The target is a nucleotidyltransferase domain-containing protein from Lachnospiraceae.

Target sequence: MTSDEYFDAVKALLKQYDVKRAVLFGSRAKGTATPHSDFDIAVSGVEDIDGLRDAIYDIPSLFSTDIVDLDRPLSQNLREDIEQYGIQI

Starting nanobody, numbered sequentially along the chain: QVQLVESGGGLVQAGASLRLSCAASGSGLSSGVYLIGWYRQAPGKQRELVAAIRSRRDIPNYADSVKGRFTISRDRAKNMVYLQMNSLKPEDTAVYYCNFKLSRDTGSEDSWGQGTQVTVSS

This is the structural model for those sequences.
């Protein structure tokens, strides 16, 4: 599975779980990612965020996604990274 | 802070088996871990992920180069992670590291142990 195919599968799950807002951040948003870098995605408006995480973890791939909840308190550095470099998806 | 100690490496001949262990300890092993993986780094090469399990579901995934030969497993009660390596090849020679990836919303950073050397002679 390519990184593009994996990311498409992740985006499909975001829609399935009716995610209100999703923001790609981290190395892939900054343009510093390697071909095997993780995906960092911040989300808000998700009723079942643990179910979303489980569904993403079931994708049969070595790629991984860190799901960060925007509806919870975040460190200032993390919030600034998302705000400065985040790409709405 | 999470501390990781890898063990079980050694010098073996091609076709042999080894079982690597990873002991995780420290205050930070709470619900923030989303991926547990075994990586390897051969001299002059980049560190590569060879086996992983997702923390919540324990679903294993493997690099093509090790599928059918390597098995990742964990003991949640002991905070231990294992890599069973069968049918070892000289190409498997590397320093092996485990890593517990933490979600960035935990405020914690990932850490690496010293690794354990695996050397496979022909």
């Amino acid at each position: 599975m390519t990184s593009d195919e994996y990311f498409d599968a992740v985006k499909a799950l975001l829609k399935q779980y009716d995610v209100k807002r999703a923001v790609l951040f981290g190395s892939r948003a900054k343009g510093t990612a390697t071909p095997h870098s993780d995906f960092d995605i911040a989300v808000s408006g998700v009723e079942d965020i643990d179910g979303l995480r489980d569904a993403i973890y079931d994708i049969p791939s070595l790629f991984s996604t860190d799901i960060v909840d925007l509806d919870r308190p975040l460190s200032q550095n993390l919030r600034e990274d998302i705000e400065q470099y985040g790409i709405q998806i | 802070q999470v501390q990781l100690v890898e063990s079980g490496g050694g010098l073996v001949q091609a076709g042999a088996s080894l079982r690597l262990s990873c002991a995780a300890s420290g205050s930070g092993l709470s619900s923030g871990v989303y991926l547990i993986g075994w990586y390897r780094q051969a001299p002059g090469k980049q560190r590569e992920l060879v086996a992983a399990i997702r923390s919540r579901r324990d679903i294993p995934n493997y690099a093509d180069s090790v599928k059918g030969r390597f098995t990742i497993s964990r003991d949640r009660a002991k905070n231990m992670v294992y890599l069973q390596m069968n049918s070892l090849k000289p190409e498997d020679t590397a320093v092996y590291y485990c890593n517990f990836k933490l979600s960035r919303d935990t405020g914690s950073e990932d850490s690496w142990g010293q690794g354990t050397q695996v050397t496979v002679s022909s």

All structures and binding effects here come from computed models of the complex, not from measurements.

## Tyr34Val

In the binder's CDR1, Tyr34 hydrogen-bonds to target Asp38 and rests against target Tyr57, Thr65 and Asp66. What does Tyr34Val do?

The variant is far less likely to bind, by the model, and has no reliable placement on the target. Valine probably cannot span the surface the ring covers, and it lacks the hydroxyl. The starting sequence remains the working design, against which each step is compared.

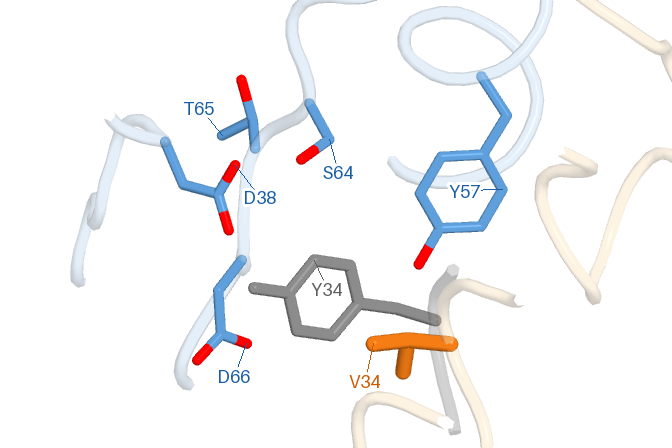
Tyr34Val laid onto the earlier pose, with the old side chain gray, the new one orange and target residues, including Asp38 and Asp66, blue. In every panel, a dashed line is a polar contact in that particular model; the text counts only contacts that most of the models share.

## Arg54Trp

Binder Arg54, in CDR2, lies against target Tyr57 and hydrogen-bonds to the target backbone at Ser61 and Phe63. How does Arg54Trp fare?

The modelled interaction is about unchanged, and the working design keeps arginine. Tryptophan touches target Tyr57 and Ser64 and bonds to the Tyr57 backbone, while binder Tyr34 and Arg56 lose contact with that tyrosine. Gains and losses appear to cancel.

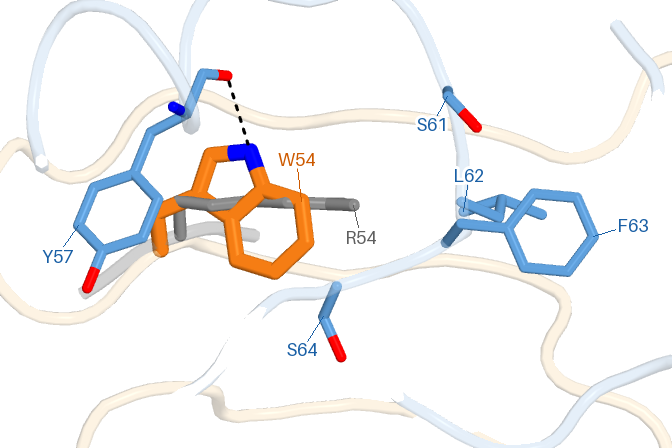
Arg54Trp beside target Tyr57, Ser61, Phe63 and Ser64.

## Asn61Trp

The binder's Asn61, also in CDR2, touches Ser61 in a target loop. What follows from Asn61Trp?

This substitution is predicted to impair binding severely and is dropped. No trustworthy complex emerges, so we can only infer that the large, rigid ring fits poorly against the loop.

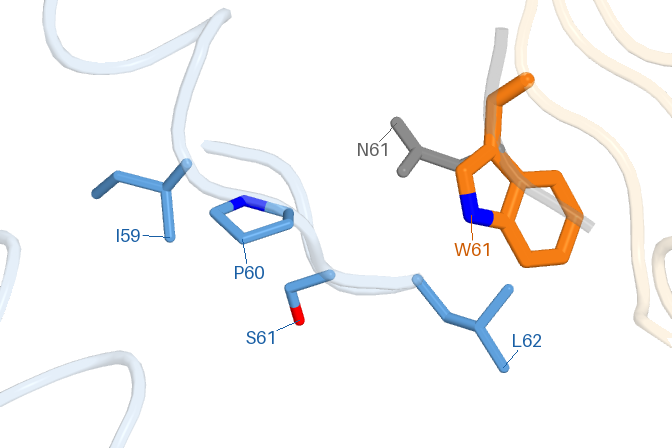
Asn61Trp at the target loop from Ile59 to Leu62.

## Tyr34Ser

Tyr34Ser puts a small hydroxyl-bearing residue where the binder's tyrosine bonds to target Asp38 and meets target Tyr57, Thr65 and Asp66. What would you expect?

The modelled interaction gets much weaker, with no dependable binding geometry. Serine's hydroxyl sits close to the backbone, so this result and the valine result together suggest a need for the ring's reach and surface. Tyr34 stays.

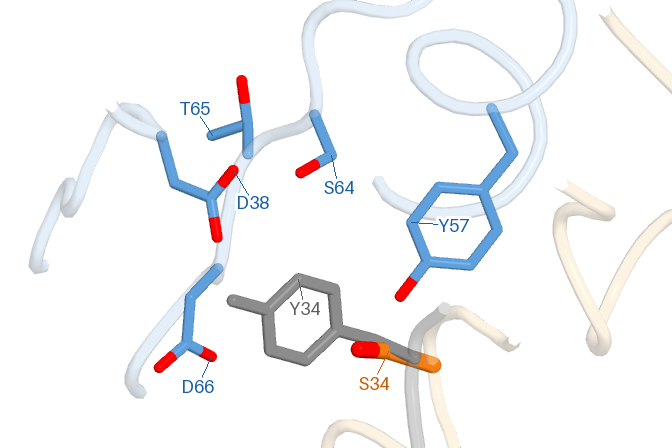
Tyr34Ser laid onto the earlier pose, near target Asp38, Tyr57, Thr65 and Asp66.

## Arg56Asn

In CDR2, binder Arg56 forms a salt bridge with target Asp54 and touches Asp50 and Tyr57 on the same helix. What is the effect of Arg56Asn?

By the model, the variant is less likely to bind, and it is set aside. Its position on the target is uncertain, but a short, neutral amide presumably cannot replace a long, positive side chain facing acidic residues.

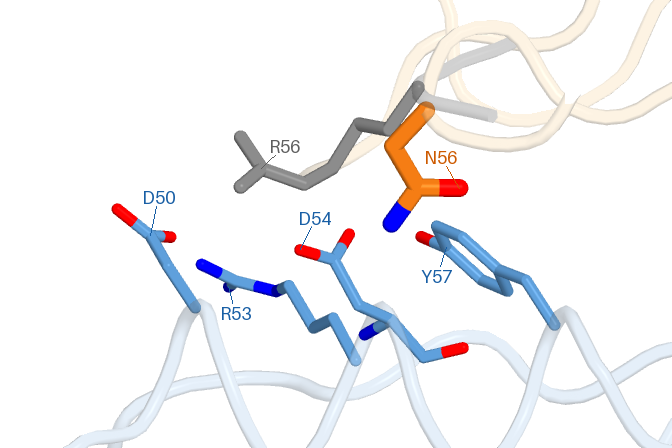
Arg56Asn laid onto the earlier pose, with target Asp50, Asp54 and Tyr57.

## Asp105Ile

The binder's Asp105, in CDR3, pairs with the charge of target Arg53 and contacts target Val68. How does Asp105Ile suit these neighbours?

Predicted binding is greatly impaired, and the model settles on no convincing arrangement. Isoleucine might complement a valine, but losing the salt bridge or adding branched bulk may cost more. Aspartate is retained.

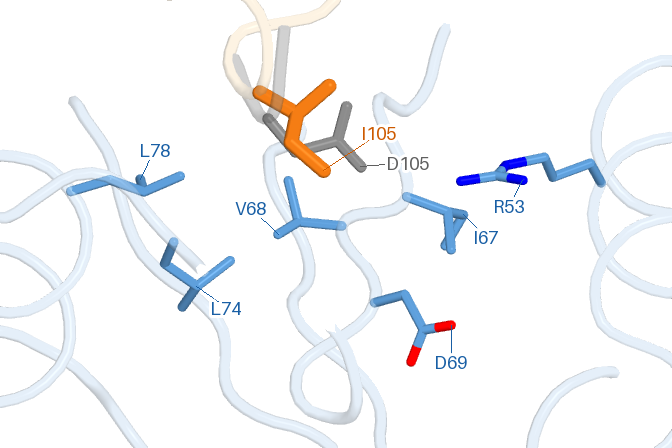
Asp105Ile among target Arg53, Val68, Leu74 and Leu78.

## Arg54Lys and Ser103Ile

Binder Arg54 meets target Tyr57 and the backbone of target Ser61 and Phe63, while Ser103 in CDR3 hydrogen-bonds to target Asp66. What happens with Arg54Lys and Ser103Ile together?

The pair makes binding far less likely, by the model, and neither is kept. There is no reliable structure to inspect. Lysine offers fewer hydrogen-bond donors than arginine and isoleucine has no hydroxyl, but this step cannot apportion the loss.

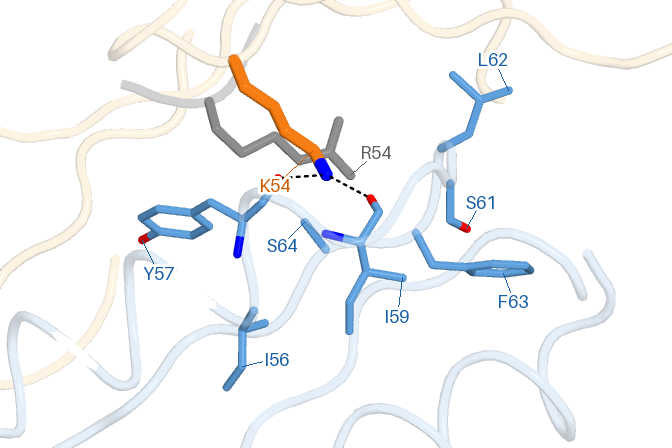
Arg54Lys near target Tyr57, Ser61 and Phe63.

## Ser103Met

Ser103Met replaces the binder's small hydrogen-bonding partner for target Asp66 with a long, flexible side chain. Where does that lead?

It leads to a much weaker modelled interaction, without a credible bound position. The site beside this target strand probably needs a small polar residue, which would also fit the isoleucine result. The working design keeps serine.

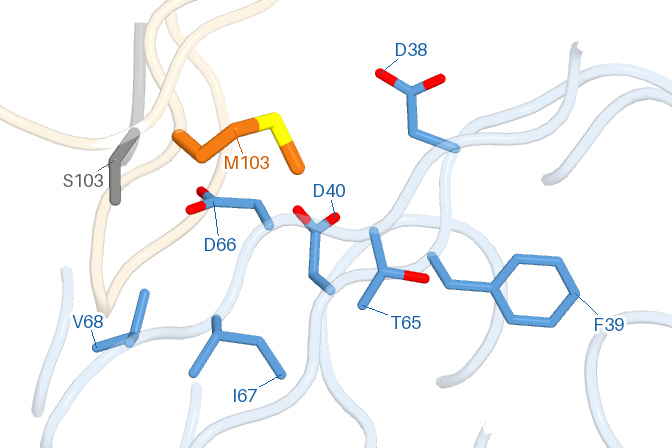
Ser103Met laid onto the earlier pose, near target Asp38, Asp40 and Asp66.

## Ser55Gly

Binder Ser55, in CDR2, makes no consistent contact with the target. What comes of Ser55Gly?

The substitution is predicted to improve binding and enters the working design. Gly55 only grazes target Tyr57. Binder Ile59 now rests on that ring as binder Tyr34 and Arg56 leave it, and binder Lys101 loses its salt bridge to target Asp38. These contacts do not clearly explain the gain, though glycine may let the loop settle more comfortably.

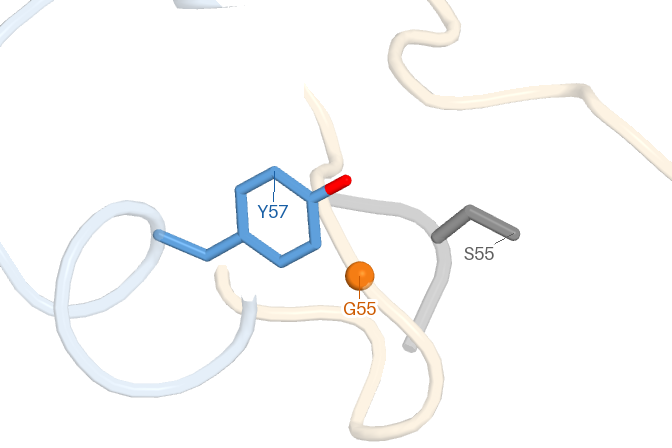
Ser55Gly beside target Tyr57.

## Leu35Lys and Asn61Arg

Binder Leu35, in CDR1, brushes target Ser64, and binder Asn61 touches target Ser61. What do Leu35Lys and Asn61Arg do together?

The modelled interaction gets stronger, and both are carried forward. Lys35 forms a salt bridge with target Asp38 and lies against Ser64. Arg61 hydrogen-bonds to the target backbone at Asp58 and Ile59 and contacts Pro60. Binder Arg54 also gains a bond to the backbone of target Tyr57. Long, positive side chains plausibly suit these carboxylate and carbonyl oxygens, although this step does not separate their contributions.

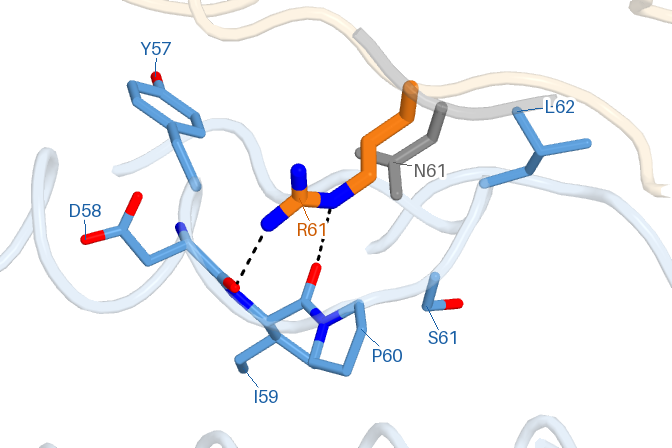
Asn61Arg with target Asp58, Ile59, Pro60 and Ser61.

## Arg61Leu

The binder's Arg61 now bonds to the backbone of target Asp58 and Ile59 and leans on Pro60. How does Arg61Leu compare?

This variant is much less likely to bind, by the model, so arginine stays. Leucine touches target Pro60, Ser61 and Leu62, but its side chain makes no hydrogen bonds, and binder Arg54 loses its bonds to target Phe63 and Ser64. Nonpolar contact seems a poor substitute for that polar network.

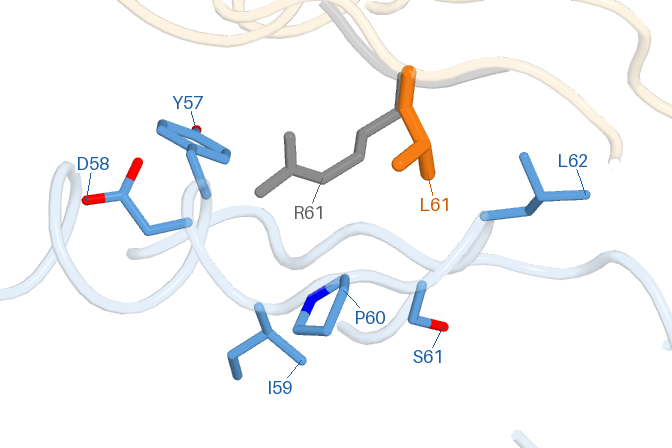
Arg61Leu against target Pro60, Ser61 and Leu62.

## Arg56Phe and Arg57Ala

In the working design, Arg56 forms salt bridges with target Asp50 and Asp54, and its neighbour Arg57 with target Asp54 and Asp58. What about Arg56Phe with Arg57Ala?

Together they are predicted to impair binding heavily, and both are discarded. The model cannot place the variant with confidence. Removing positive charge opposite an acidic helix is the likely cause, with each substitution's share unknown.

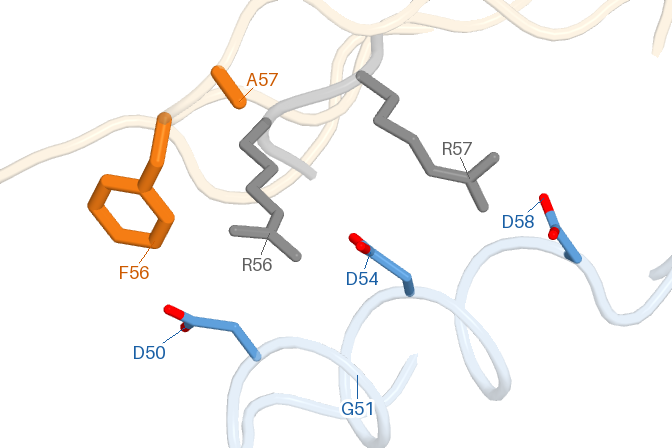
Arg56Phe and Arg57Ala facing target Asp50, Asp54 and Asp58.

## Arg61Asn and Arg104Thr

Binder Arg61 bonds to the target backbone at Asp58 and Ile59. In CDR3, Arg104 lies on target Phe25 and Leu78, pairs with target Asp81 and bonds through its own backbone to target Asp66. What results from Arg61Asn plus Arg104Thr?

The modelled interaction becomes far weaker, and both arginines remain. Asn61 touches target Pro60 and Ser61 without the backbone bonds, Thr104 only skims target Leu78, and binder Tyr34 loses its bond to target Asp38. Either shortened side chain could be responsible, or both.

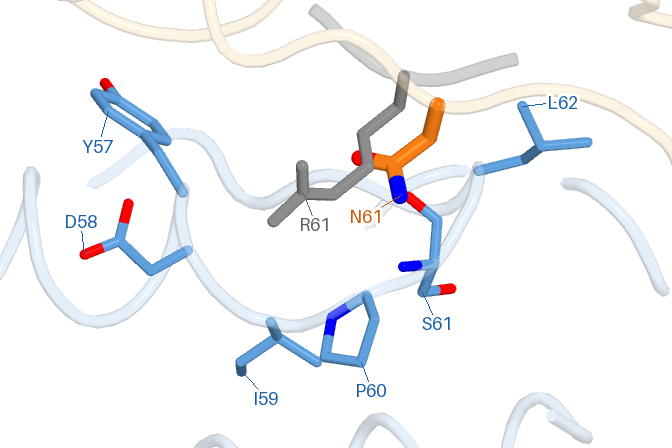
Arg61Asn near target Asp58, Ile59, Pro60 and Ser61.

## Arg57Ile and Ser103Gly

Binder Arg57 pairs with target Asp54 and Asp58, and binder Ser103 bonds to target Asp66. How does the design respond to Arg57Ile with Ser103Gly?

Binding becomes far less likely, by the model, and no well-defined complex appears. Each substitution removes a partner for target aspartates, which may explain the loss, but neither is isolated here. The working design is unchanged.

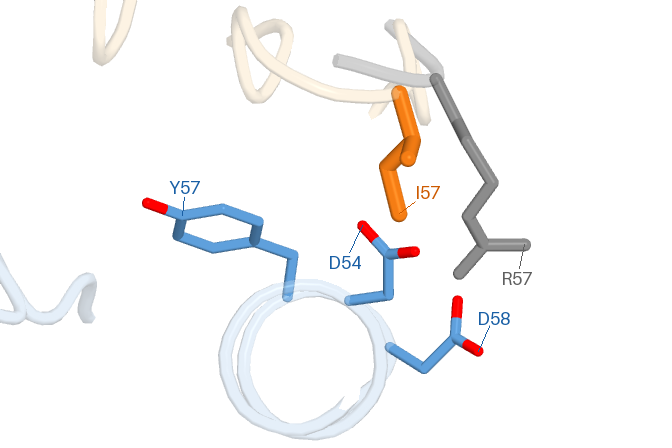
Arg57Ile laid onto the earlier pose, with target Asp54, Tyr57 and Asp58.

## Leu102Tyr

The binder's Leu102, in CDR3, has only glancing contact with target Asp66. What would you predict for Leu102Tyr?

The variant is more likely to bind, by the model, and Tyr102 joins the working design. Tyrosine touches Asp66 just as lightly, so the contacts do not explain the gain. An effect on the shape of CDR3 is one possibility.

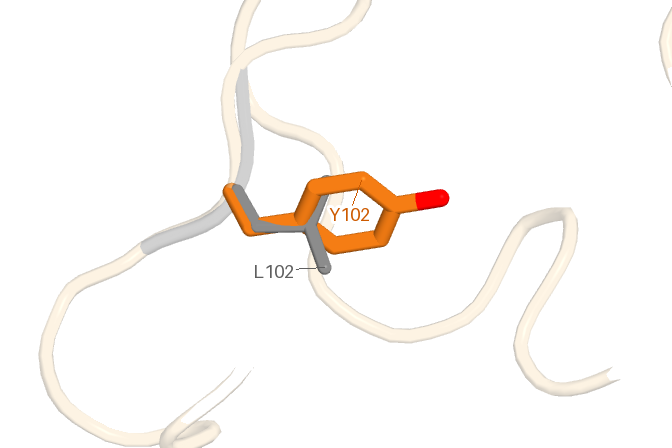
Leu102Tyr, with no target residue close enough to be drawn.

## Arg104Pro

Binder Arg104 covers target Phe25 and Leu78, with a salt bridge to target Asp81 and a backbone hydrogen bond to target Asp66. What does Arg104Pro bring?

It is predicted to impair binding sharply and is not kept. Proline touches target Phe25, Val68 and Leu78, but it has neither a charge nor a backbone NH, and both polar links disappear. Covering the hydrophobic patch is apparently not enough.

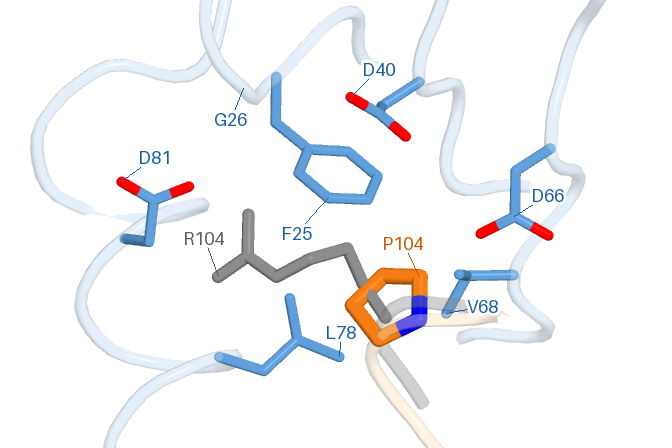
Arg104Pro among target Phe25, Asp66, Val68, Leu78 and Asp81.

## Arg61Thr

Binder Arg61 bonds to the backbone of target Asp58 and Ile59 while touching Pro60 and Ser61. What happens with the short, polar side chain of Arg61Thr?

The modelled interaction gets weaker, and arginine is retained. Threonine bonds to the backbone of target Ser61 and touches Leu62, while binder Tyr34 loses target Asp38 and binder Arg54 loses its bond to target Ser64. The new hydrogen bond probably compensates only partly for arginine's reach.

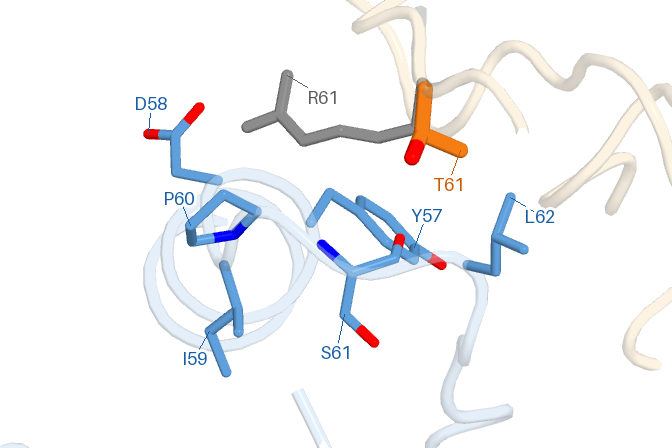
Arg61Thr beside target Asp58, Ile59, Ser61 and Leu62.

## What the predictions favor

The best design of the series carries Leu35Lys, Ser55Gly, Asn61Arg and Leu102Tyr. It is far more likely to bind than the start, by the model, and its interface is predicted with confidence.

Final sequence: QVQLVESGGGLVQAGASLRLSCAASGSGLSSGVYKIGWYRQAPGKQRELVAAIRGRRDIPRYADSVKGRFTISRDRAKNMVYLQMNSLKPEDTAVYYCNFKYSRDTGSEDSWGQGTQVTVSS

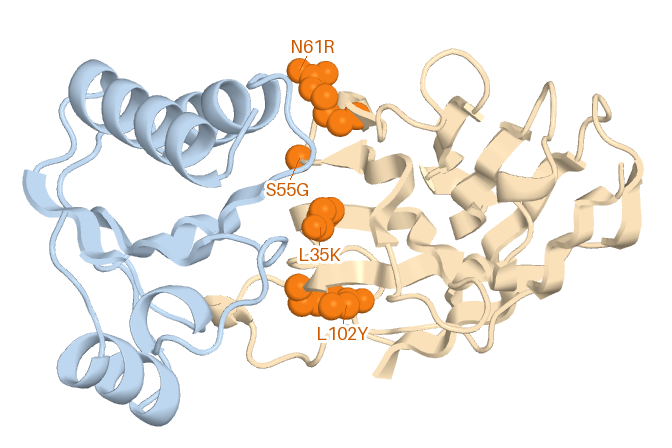
The whole final complex, with the target pale blue, the binder pale orange and side chains that differ from the start as orange spheres.

Against this acidic surface, the predictions favor long, positive side chains at specific sites. In CDR2, Arg56 and Arg57 face the helix around target Asp54, while binder Arg54 and Arg61 hydrogen-bond to the target backbone where that helix runs into a loop. Binder position 54 also tolerates tryptophan, and position 55 does better with glycine than serine.

In CDR1, they favor tyrosine at 34 and, tested only alongside Arg61, lysine at 35, both engaging target Asp38. In CDR3, they favor a small hydroxyl at 103 for target Asp66, arginine at 104 to combine hydrophobic contact with a salt bridge to target Asp81, and aspartate over isoleucine at 105. Tyrosine at 102 helps for reasons that remain unclear.

The changes to avoid, by these predictions, are shrinking binder Tyr34, putting a bulky nonpolar residue at 103, removing positive charge opposite the acidic helix, and trading the polar bonds of positions 61 and 104 for nonpolar contact alone.